Changing an antibody at a hydrophobic loop of pyruvate kinase

A phenylalanine sits in a short, largely hydrophobic loop of this target, a pyruvate kinase sequence from Clostridiaceae that may represent just one domain. The binder was an antibody Fv, with its heavy and light chains each numbered sequentially from the first residue. All structures and binding effects described here were computed, and none was measured in a laboratory.

Target sequence: MSSIYIVDRIEGKYAVCETEKKEMVDIELTNIFGIVKEGKVILKREDGYYVDEEATIKRKDEIKKLMEGMWEE

Starting antibody: VH: EVQLEESGGGLVTPGGSLRLSCAASGYTYYYAVESWVRQTPEKRLEWVAFIYGNGAYTSYPDTVKGRFTISRDDAKNTLYLQMSSLQSEDTAMYYCTRVIKPDEYYWGRGTTLTVSS VL: QAVVTQESALTTSPGETVTLTCRSSTGAVGNDLPANWVQEKPDHLFTGLIGAHGIRVAGVPVRFSGSLIGGKAALTITGAQTEDEAIYFCALWYDDFQVFGGGTKLTVL

Modelled complex:
């Protein structure tokens, strides 16, 4: 059971999200607490889906570090 | 349905301080984006504070940074705006707002702050 | 420094379709700048209409719809009614700050 999702894009009334297992799923926007946009980390809880702002910031920092490393040989 | 009720507005002289409160009825929403927004006498809406990330993060525009502090009391389901060093340009109707989910976006009725000699 | 621009005023008639727009000075408004729409009626009554991504707030009449058109956020009222006479604000979310437009005064005659 996946507990973490990454928002890939918004289509209609859905957030199209990538799971921990690299599968794509659609989550209705009205089931997500917080302000959803591309790149947000979503945490699944017992009562719904939640934008995890701390995890989002951490993931953005990790991606920035990886991109910096790509330019070094 | 969530209802928001602001209180604590009034008349303050320049340099003064005041705390606004916003009581919410309903459930506690840990991941809501909670805001204070003001409408100036010129009828412009200006954001003045956010609290988000389950209370871990706050944000302010430069016009109020260092003078205004947003906070919340989860046990009372109440949002606060502590204001200090008030100036005439802070005169406005102050609203609390909550964005809980895309289909749940609430505004209170507002409380008036007048900063005048 | 972001500036959000709306029409200052629009006039329509009962039964007509009218579209209000919301433009960002920073570029096209897409899903990376979620837009909210709020209605102000007399005596400072503010009602949220569109939360984000065109999602209608629960209880708002279906004649109100939000969309993205030509790099702008748009609020469309399909079949305007006299009670829709109001001021309409949009707000754009720029990660850790929000900017409101100047508001559009809609007259329904």
């Amino acid at each position: 059971m996946s507990s973490i999702y990454i928002v890939d894009r918004i289509e209609g009334k859905y957030a199209v999200c990538e799971t921990e297992k690299k599968e794509m799923v659609d989550i209705e926007l009205t089931n997500i607490f917080g302000i959803v946009k591309e790149g947000k980390v979503i945490l699944k809880r017992e009562d719904g889906y939640y934008v995890d702002e701390e995890a989002t910031i951490k993931r953005k920092d990790e991606i920035k570090k990886l991109m910096e490393g790509m330019w070094e040989e | 349905e969530v209802q928001l009720e602001e209180s604590g507005g009034g008349l303050v002289t320049p340099g003064g301080s005041l705390r606004l409160s916003c009581a919410a009825s309903g459930y506690t929403y840990y991941y809501a984006v909670e805001s204070w927004v003001r409408q100036t006498p010129e009828k412009r809406l200006e954001w003045v504070a956010f609290i988000y990330g389950n209370g871990a993060y706050t944000s302010y525009p430069d016009t109020v940074k260092g003078r205004f502090t947003i906070s919340r009391d989860d046990a009372k389901n109440t949002l606060y705006l502590q204001m200090s060093s008030l100036q005439s340009e802070d005169t406005a109707m102050y609203y609390c707002t909550r964005v809980i989910k895309p289909d749940e976006y609430y505004w209170g009725r507002g409380t008036t702050l007048t900063v005048s000699s | 420094q972001a500036v959000v621009t709306q029409e200052s005023a629009l006039t329509t008639s009962p039964g007509e379709t009218v579209t209000l727009t919301c433009r960002s000075s920073t570029g096209a408004v897409g899903n990376d700048l979620p837009a909210n729409w709020v209605q102000e009626k007399p005596d400072h009554l503010f009602t949220g209409l569109i939360g984000a991504h065109g999602i209608r707030v629960a209880g708002v009449p279906v004649r109100f719809s939000g969309s993205l058109i030509g790099g702008k956020a748009a609020l469309t009222i399909t079949g305007a009614q006299t009670e829709d006479e109001a001021i309409y604000f949009c707000a754009l979310w720029y990660d850790d700050f929000q900017v409101f437009g100047g508001g559009t005064k809609l007259t329904v005659l």

In the starting model, heavy CDR3 lay along the target from Leu29 to Ile35, including that phenylalanine, Phe33. Heavy CDR2 faced the target helix carrying Glu53, Glu54 and Ile57, and the light chain reached the target's Ile10, Leu29, Ile35 and Lys37. Each variant was made from the best design so far, called the template, and compared with it.

The first variant put aspartate in place of heavy Ile100, and the modelled interaction got weaker. Both residues formed a backbone-to-backbone hydrogen bond with the target's Gly34, but only isoleucine lay against the target's Phe33. Losing that nonpolar contact was the likely cost, and the change was dropped.

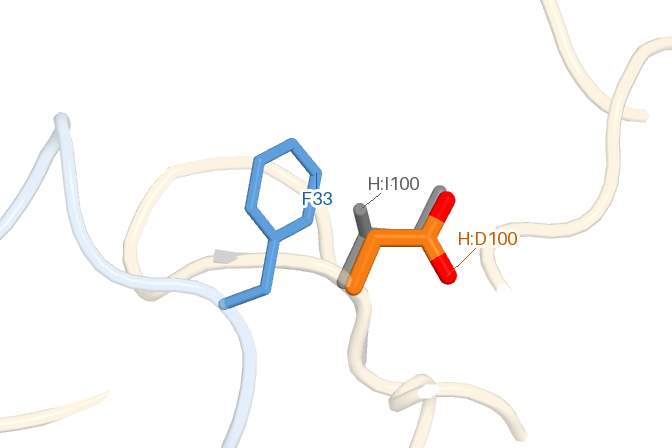
Aspartate in place of heavy Ile100 near Phe33, with the old side chain in gray, the new one in orange and the target's residues in blue. Only one of the repeated predictions is pictured each time, with dashes for its possible hydrogen bonds; the text counts only contacts that most of the models share.

Arginine in place of light Asn31 was expected to reduce affinity. The asparagine, in CDR1, had rested on the target's Ile10. A long, charged side chain may suit that spot poorly, but the variant could not be placed reliably on the target, so the cause remained uncertain.

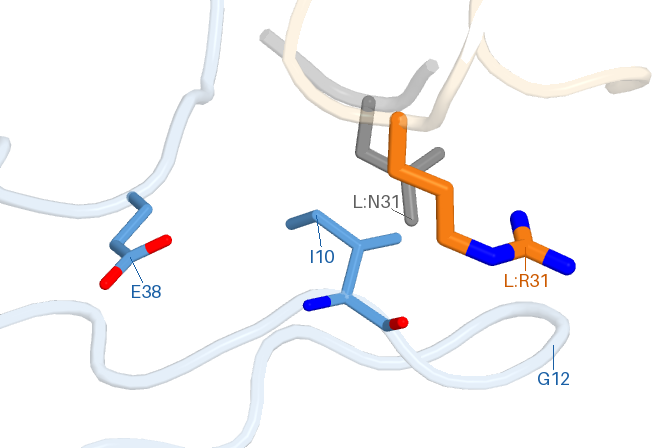
Arginine in place of light Asn31, with the target's Ile10, Gly12 and Glu38.

With threonine in place of heavy Lys101, the modelled interaction became much weaker. This CDR3 lysine had hydrogen-bonded to the backbone of the target's Thr30 while lying against Thr30, Ile32 and Phe33. Lysine can do both because its polar tip sits on a long hydrocarbon stem. Threonine probably lacked the reach, though its model was too uncertain to show this.

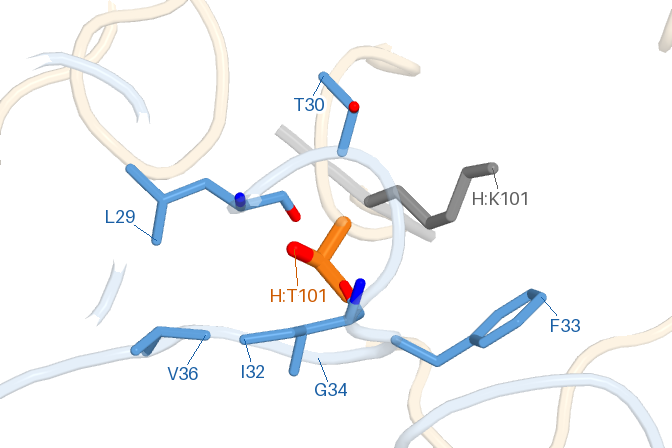
Threonine in place of heavy Lys101, overlaid on the template's pose, with the target's Thr30, Ile32 and Phe33.

The next variant combined glutamine in place of heavy Lys101, glutamine in place of light Asp32 and glutamate in place of light Asp95. It was expected to hurt binding badly, and no dependable complex emerged. In the template, both light-chain aspartates had held the target's Lys37, Asp32 through a backbone hydrogen bond and Asp95 through a salt bridge. Since heavy Lys101 went too, no single change could be blamed.

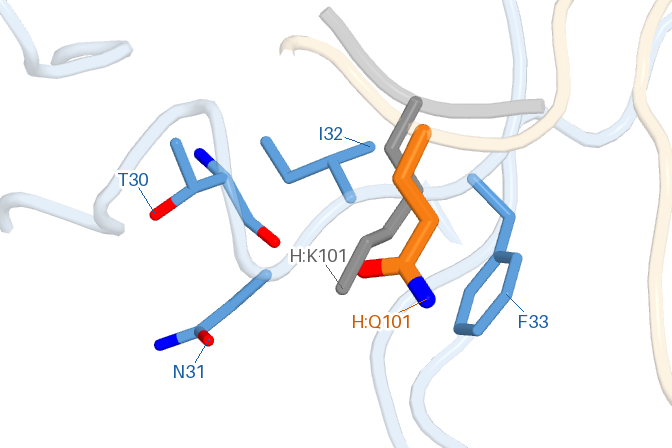
Glutamine in place of heavy Lys101, overlaid on the template's pose, with the target's Thr30, Asn31, Ile32 and Phe33.

Valine in place of heavy Lys101 was expected to reduce affinity sharply, and it too left the binding geometry unresolved. Valine is short and branched like threonine, and its side chain cannot hydrogen-bond to the backbone of the target's Thr30. Together, the two results suggested that this position needed length, a positively charged tip, or both.

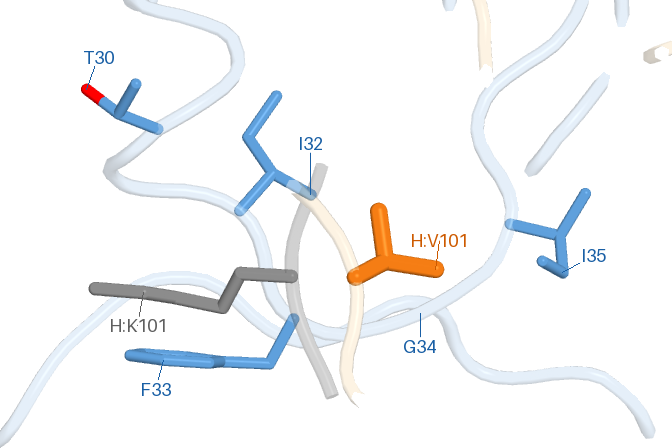
Valine in place of heavy Lys101, with the target's loop region from Thr30 to Ile35.

Arginine in place of heavy Ala56 was expected to enhance affinity. The alanine, in CDR2, had made no lasting contact, whereas arginine reached the target's Glu54 and formed a salt bridge. Giving an idle position a charge complementary to the acidic helix plausibly explained the gain. This variant became the template.

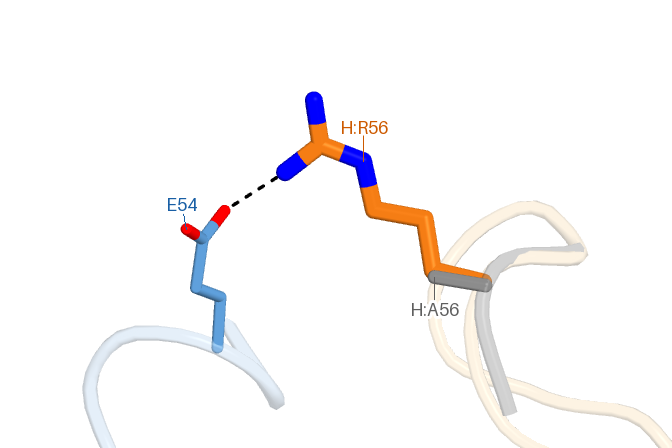
Arginine in place of heavy Ala56, with the target's Glu54.

Tryptophan in place of heavy Tyr57 came with tyrosine in place of light Pro34 and threonine in place of light Ile55. The modelled interaction got far weaker. Heavy Tyr57 had covered the target's Glu53, Glu54 and Ile57, light Pro34 had met its Ile35 and Lys37, and light Ile55 its Leu29 and Thr30. The larger rings may have crowded the interface, but without a trustworthy model that was only a guess.

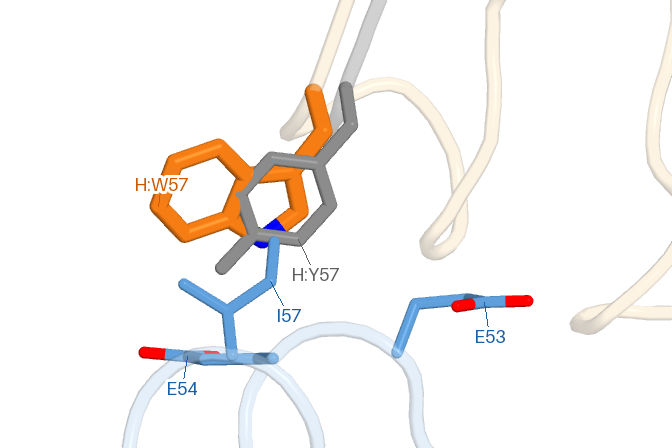
Tryptophan in place of heavy Tyr57, with the target's Glu53, Glu54 and Ile57.

Another variant carried methionine in place of heavy Glu34, isoleucine in place of heavy Val99 and aspartate in place of heavy Ile100. The combination was expected to help. Heavy position 34 had no stable contact before or after, and the slightly larger Ile99 stayed against the target's Ile35. This time heavy Asp100 kept both the Gly34 backbone bond and the contact with the target's Phe33, while heavy Pro102 gained contact with the target's Thr30.

The aspartate had been unfavorable alone, so either its new neighbors accommodated it or the other changes outweighed its cost. All three changes were carried into the new template.

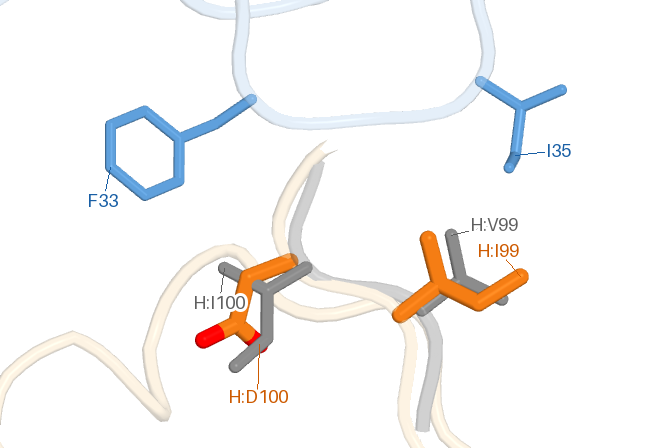
Aspartate in place of heavy Ile100 and isoleucine in place of heavy Val99, with the target's Phe33 and Ile35.

Leucine in place of heavy Arg56, valine in place of heavy Ile99 and tyrosine in place of heavy Asp100 were together expected to hurt. Leucine touched the target's Glu54 but could form no salt bridge, valine only grazed its Ile35, and tyrosine kept the existing contacts with its Phe33 and Gly34. Heavy Tyr31 also lost a hydrogen bond it made in the template to the target's Arg45, and heavy Tyr57 and Pro102 lost contact with the target's Glu53 and Thr30, respectively. The cost may have been spread across the interface.

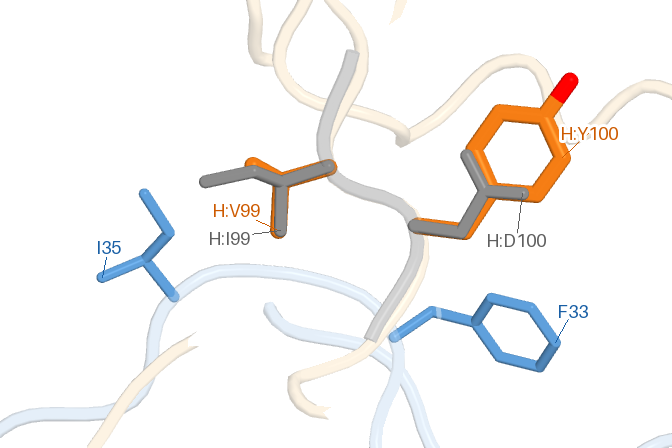
Tyrosine in place of heavy Asp100 and valine in place of heavy Ile99, with the target's Phe33 and Ile35.

With lysine in place of heavy Tyr31, methionine in place of heavy Asp103 and asparagine in place of light Asp32, the modelled interaction weakened greatly. The new lysine, in CDR1, gave up the target's Arg45 but met its Phe33 and Tyr50 and formed a salt bridge with its Asp47. Heavy Tyr30 picked up the target's Arg45 and Tyr50, and the other two replaced positions kept their contacts. However, heavy Lys101 lost its hold on the target's Thr30 and Ile32, including the hydrogen bond. That loss may have outweighed the new salt bridge.

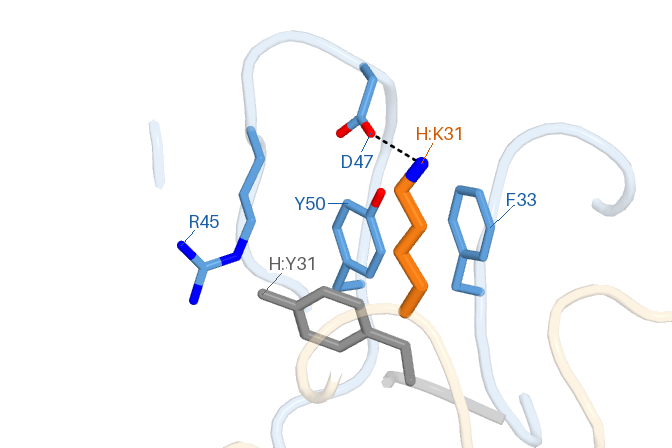
Lysine in place of heavy Tyr31, with the target's Phe33, Arg45, Asp47 and Tyr50.

Asparagine in place of heavy Asp103 left the modelled interaction essentially unchanged. The two side chains have nearly the same shape, and both rested on the target's Thr30, so the negative charge seemed to matter little. The template kept its aspartate.

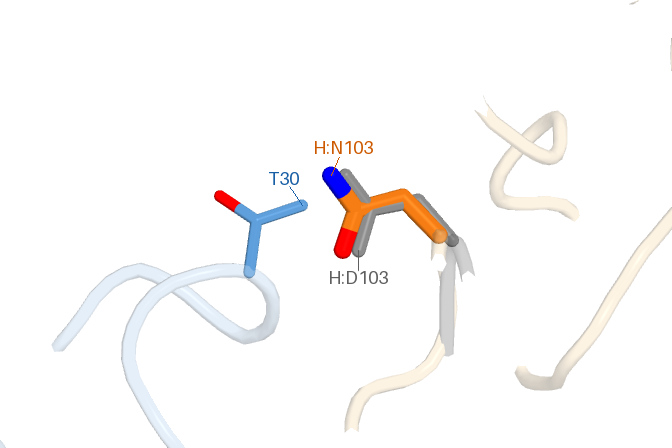
Asparagine in place of heavy Asp103, with the target's Thr30.

Methionine in place of heavy Tyr31, valine in place of heavy Lys101 and valine in place of light Trp93 were expected to reduce affinity severely. The model settled on no reliable arrangement. These changes removed the rings that had met the target's Arg45, Tyr50 and Ile35, but valine at heavy 101 had already been very costly alone, so little could be concluded about the rings.

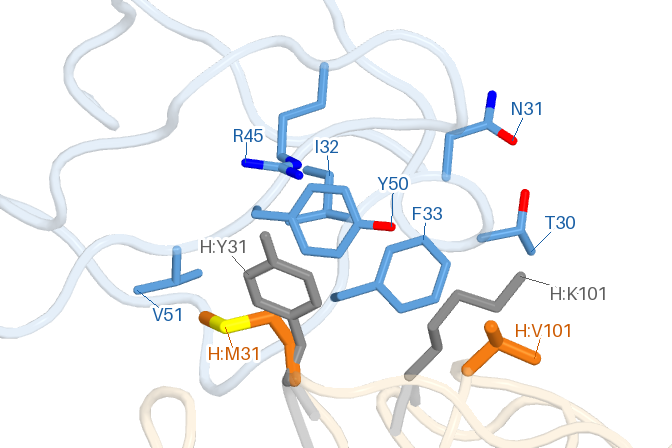
Valine in place of heavy Lys101 and methionine in place of heavy Tyr31, with target residues including Thr30, Phe33, Arg45 and Tyr50.

A further variant had glutamate in place of heavy Asp103, alanine in place of light Pro34 and leucine in place of light Ile55. It was expected to hurt a great deal, and its position on the target was uncertain. The original residues had lain against the target's Leu29, Thr30, Ile35 and Lys37. Even modest changes of shape may have spoiled that fit, and losing proline may have loosened light CDR1.

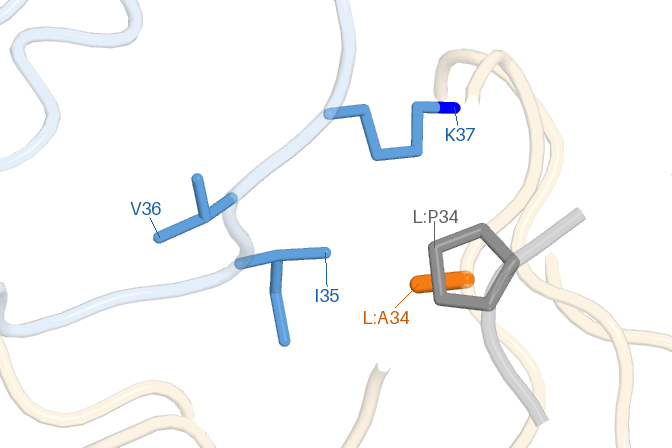
Alanine in place of light Pro34, with the target's Ile35, Val36 and Lys37.

Glutamate in place of heavy Tyr31, arginine in place of heavy Tyr52 and asparagine in place of heavy Arg56 made the modelled interaction weaker. The glutamate formed a salt bridge with the target's Arg45, and the arginine formed one with its Glu53. Yet that arginine also came near the target's like-charged Lys40, the asparagine scarcely reached its Glu54, and heavy Tyr57 slipped off both target glutamates. The new charge pairs apparently did not repay these costs.

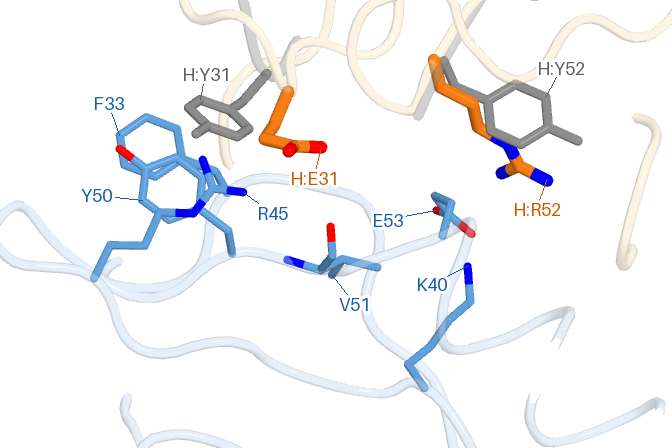
Glutamate in place of heavy Tyr31 and arginine in place of heavy Tyr52, with target residues including Lys40, Arg45, Tyr50 and Glu53.

Isoleucine in place of heavy Asp100, valine in place of heavy Pro102 and arginine in place of light Gln98 were expected to reduce affinity. The two heavy positions kept their partners, and light 98 had no stable one in either form. The losses lay elsewhere, as heavy Tyr57 left the target's Glu53 and light Pro34 left its Ile35. The antibody may have shifted slightly, but the contacts did not reveal which change was responsible.

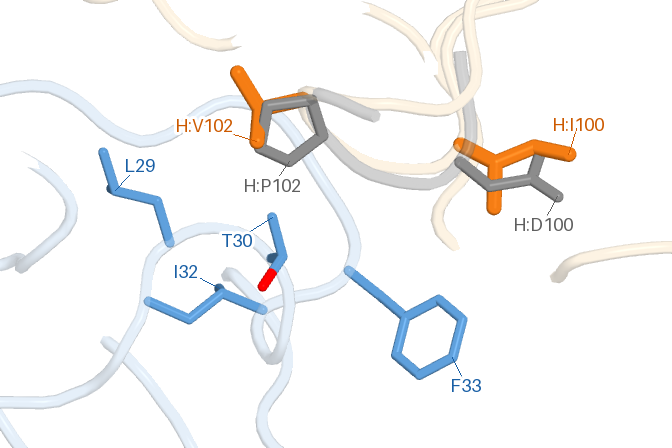
Valine in place of heavy Pro102 and isoleucine in place of heavy Asp100, with the target's Leu29, Thr30, Ile32 and Phe33.

The modelled interaction got much weaker with leucine in place of heavy Lys101, glutamate in place of heavy Pro102 and serine in place of light Ile55. No convincing complex formed in the model. All three original residues had met the target's Thr30, and the proline and isoleucine had also covered its Leu29. Removing the lysine's hydrogen bond and putting polar groups beside that target leucine could both have contributed.

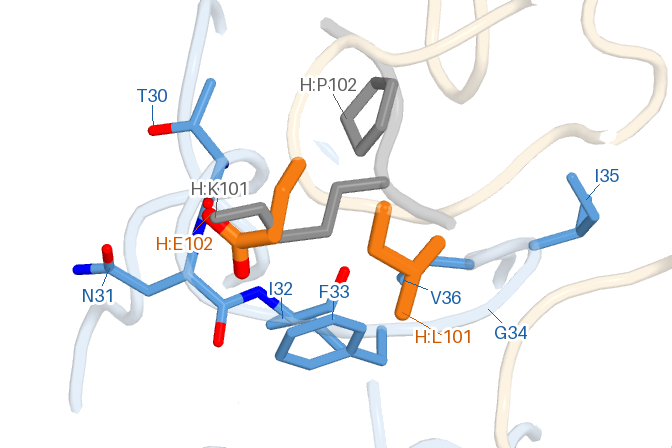
Leucine in place of heavy Lys101 and glutamate in place of heavy Pro102, overlaid on the template's pose, with the target's Thr30 through Val36.

Lysine in place of heavy Arg56 was expected to leave affinity about the same. It preserved the salt bridge with the target's Glu54, suggesting that either long, positive side chain would serve. Heavy Tyr31 lost its hydrogen bond to the target's Arg45 with no evident penalty. The template kept arginine.

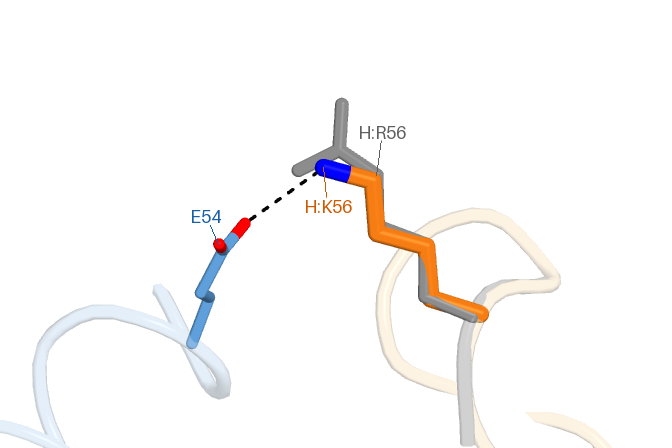
Lysine in place of heavy Arg56, with the target's Glu54.

The best design overall therefore differed from the start only in the heavy chain, with methionine in place of Glu34, arginine in place of Ala56, isoleucine in place of Val99 and aspartate in place of Ile100. It was predicted to bind far better than the starting antibody, although confidence in its modelled interface was only moderate.

Final antibody: VH: EVQLEESGGGLVTPGGSLRLSCAASGYTYYYAVMSWVRQTPEKRLEWVAFIYGNGRYTSYPDTVKGRFTISRDDAKNTLYLQMSSLQSEDTAMYYCTRIDKPDEYYWGRGTTLTVSS VL: QAVVTQESALTTSPGETVTLTCRSSTGAVGNDLPANWVQEKPDHLFTGLIGAHGIRVAGVPVRFSGSLIGGKAALTITGAQTEDEAIYFCALWYDDFQVFGGGTKLTVL

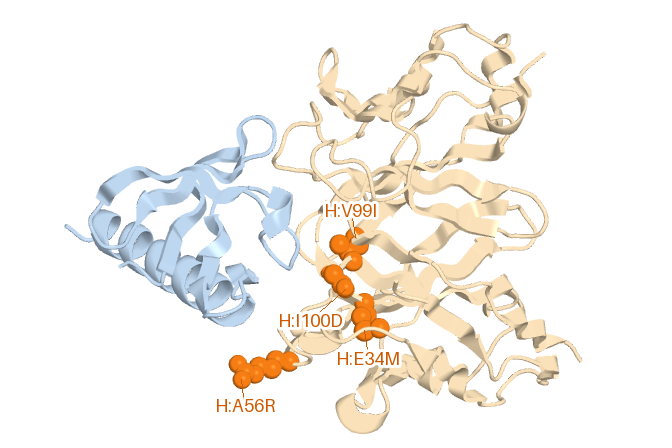
The whole final complex, with the target in pale blue, the antibody in pale orange and the side chains that differ from the start as orange spheres.

Against this target, the predictions favored keeping heavy Lys101, with its stem along the target's Ile32 and Phe33 and its hydrogen bond to the Thr30 backbone. They also favored arginine or lysine at heavy 56, opposite the target's Glu54, and keeping light Asn31 over arginine beside the target's Ile10. Heavy 100 bonded to the target's Gly34 through its backbone with every side chain tried, and aspartate there was favored only alongside heavy Met34 and Ile99. Heavy 103 accepted aspartate or asparagine.

The remaining preferences were less certain, because they rested on combined changes. The best model kept tyrosines at heavy 31, 52 and 57 against the target's Tyr50 and acidic helix, and light Asp95 paired with the target's Lys37. It covered the target's Ile35 with the nonpolar heavy Ile99, light Pro34 and light Trp93, and its Leu29 with heavy Pro102 and light Ile55. Above all, the predictions argued against short side chains at heavy 101, and against gaining salt bridges at the expense of existing packing.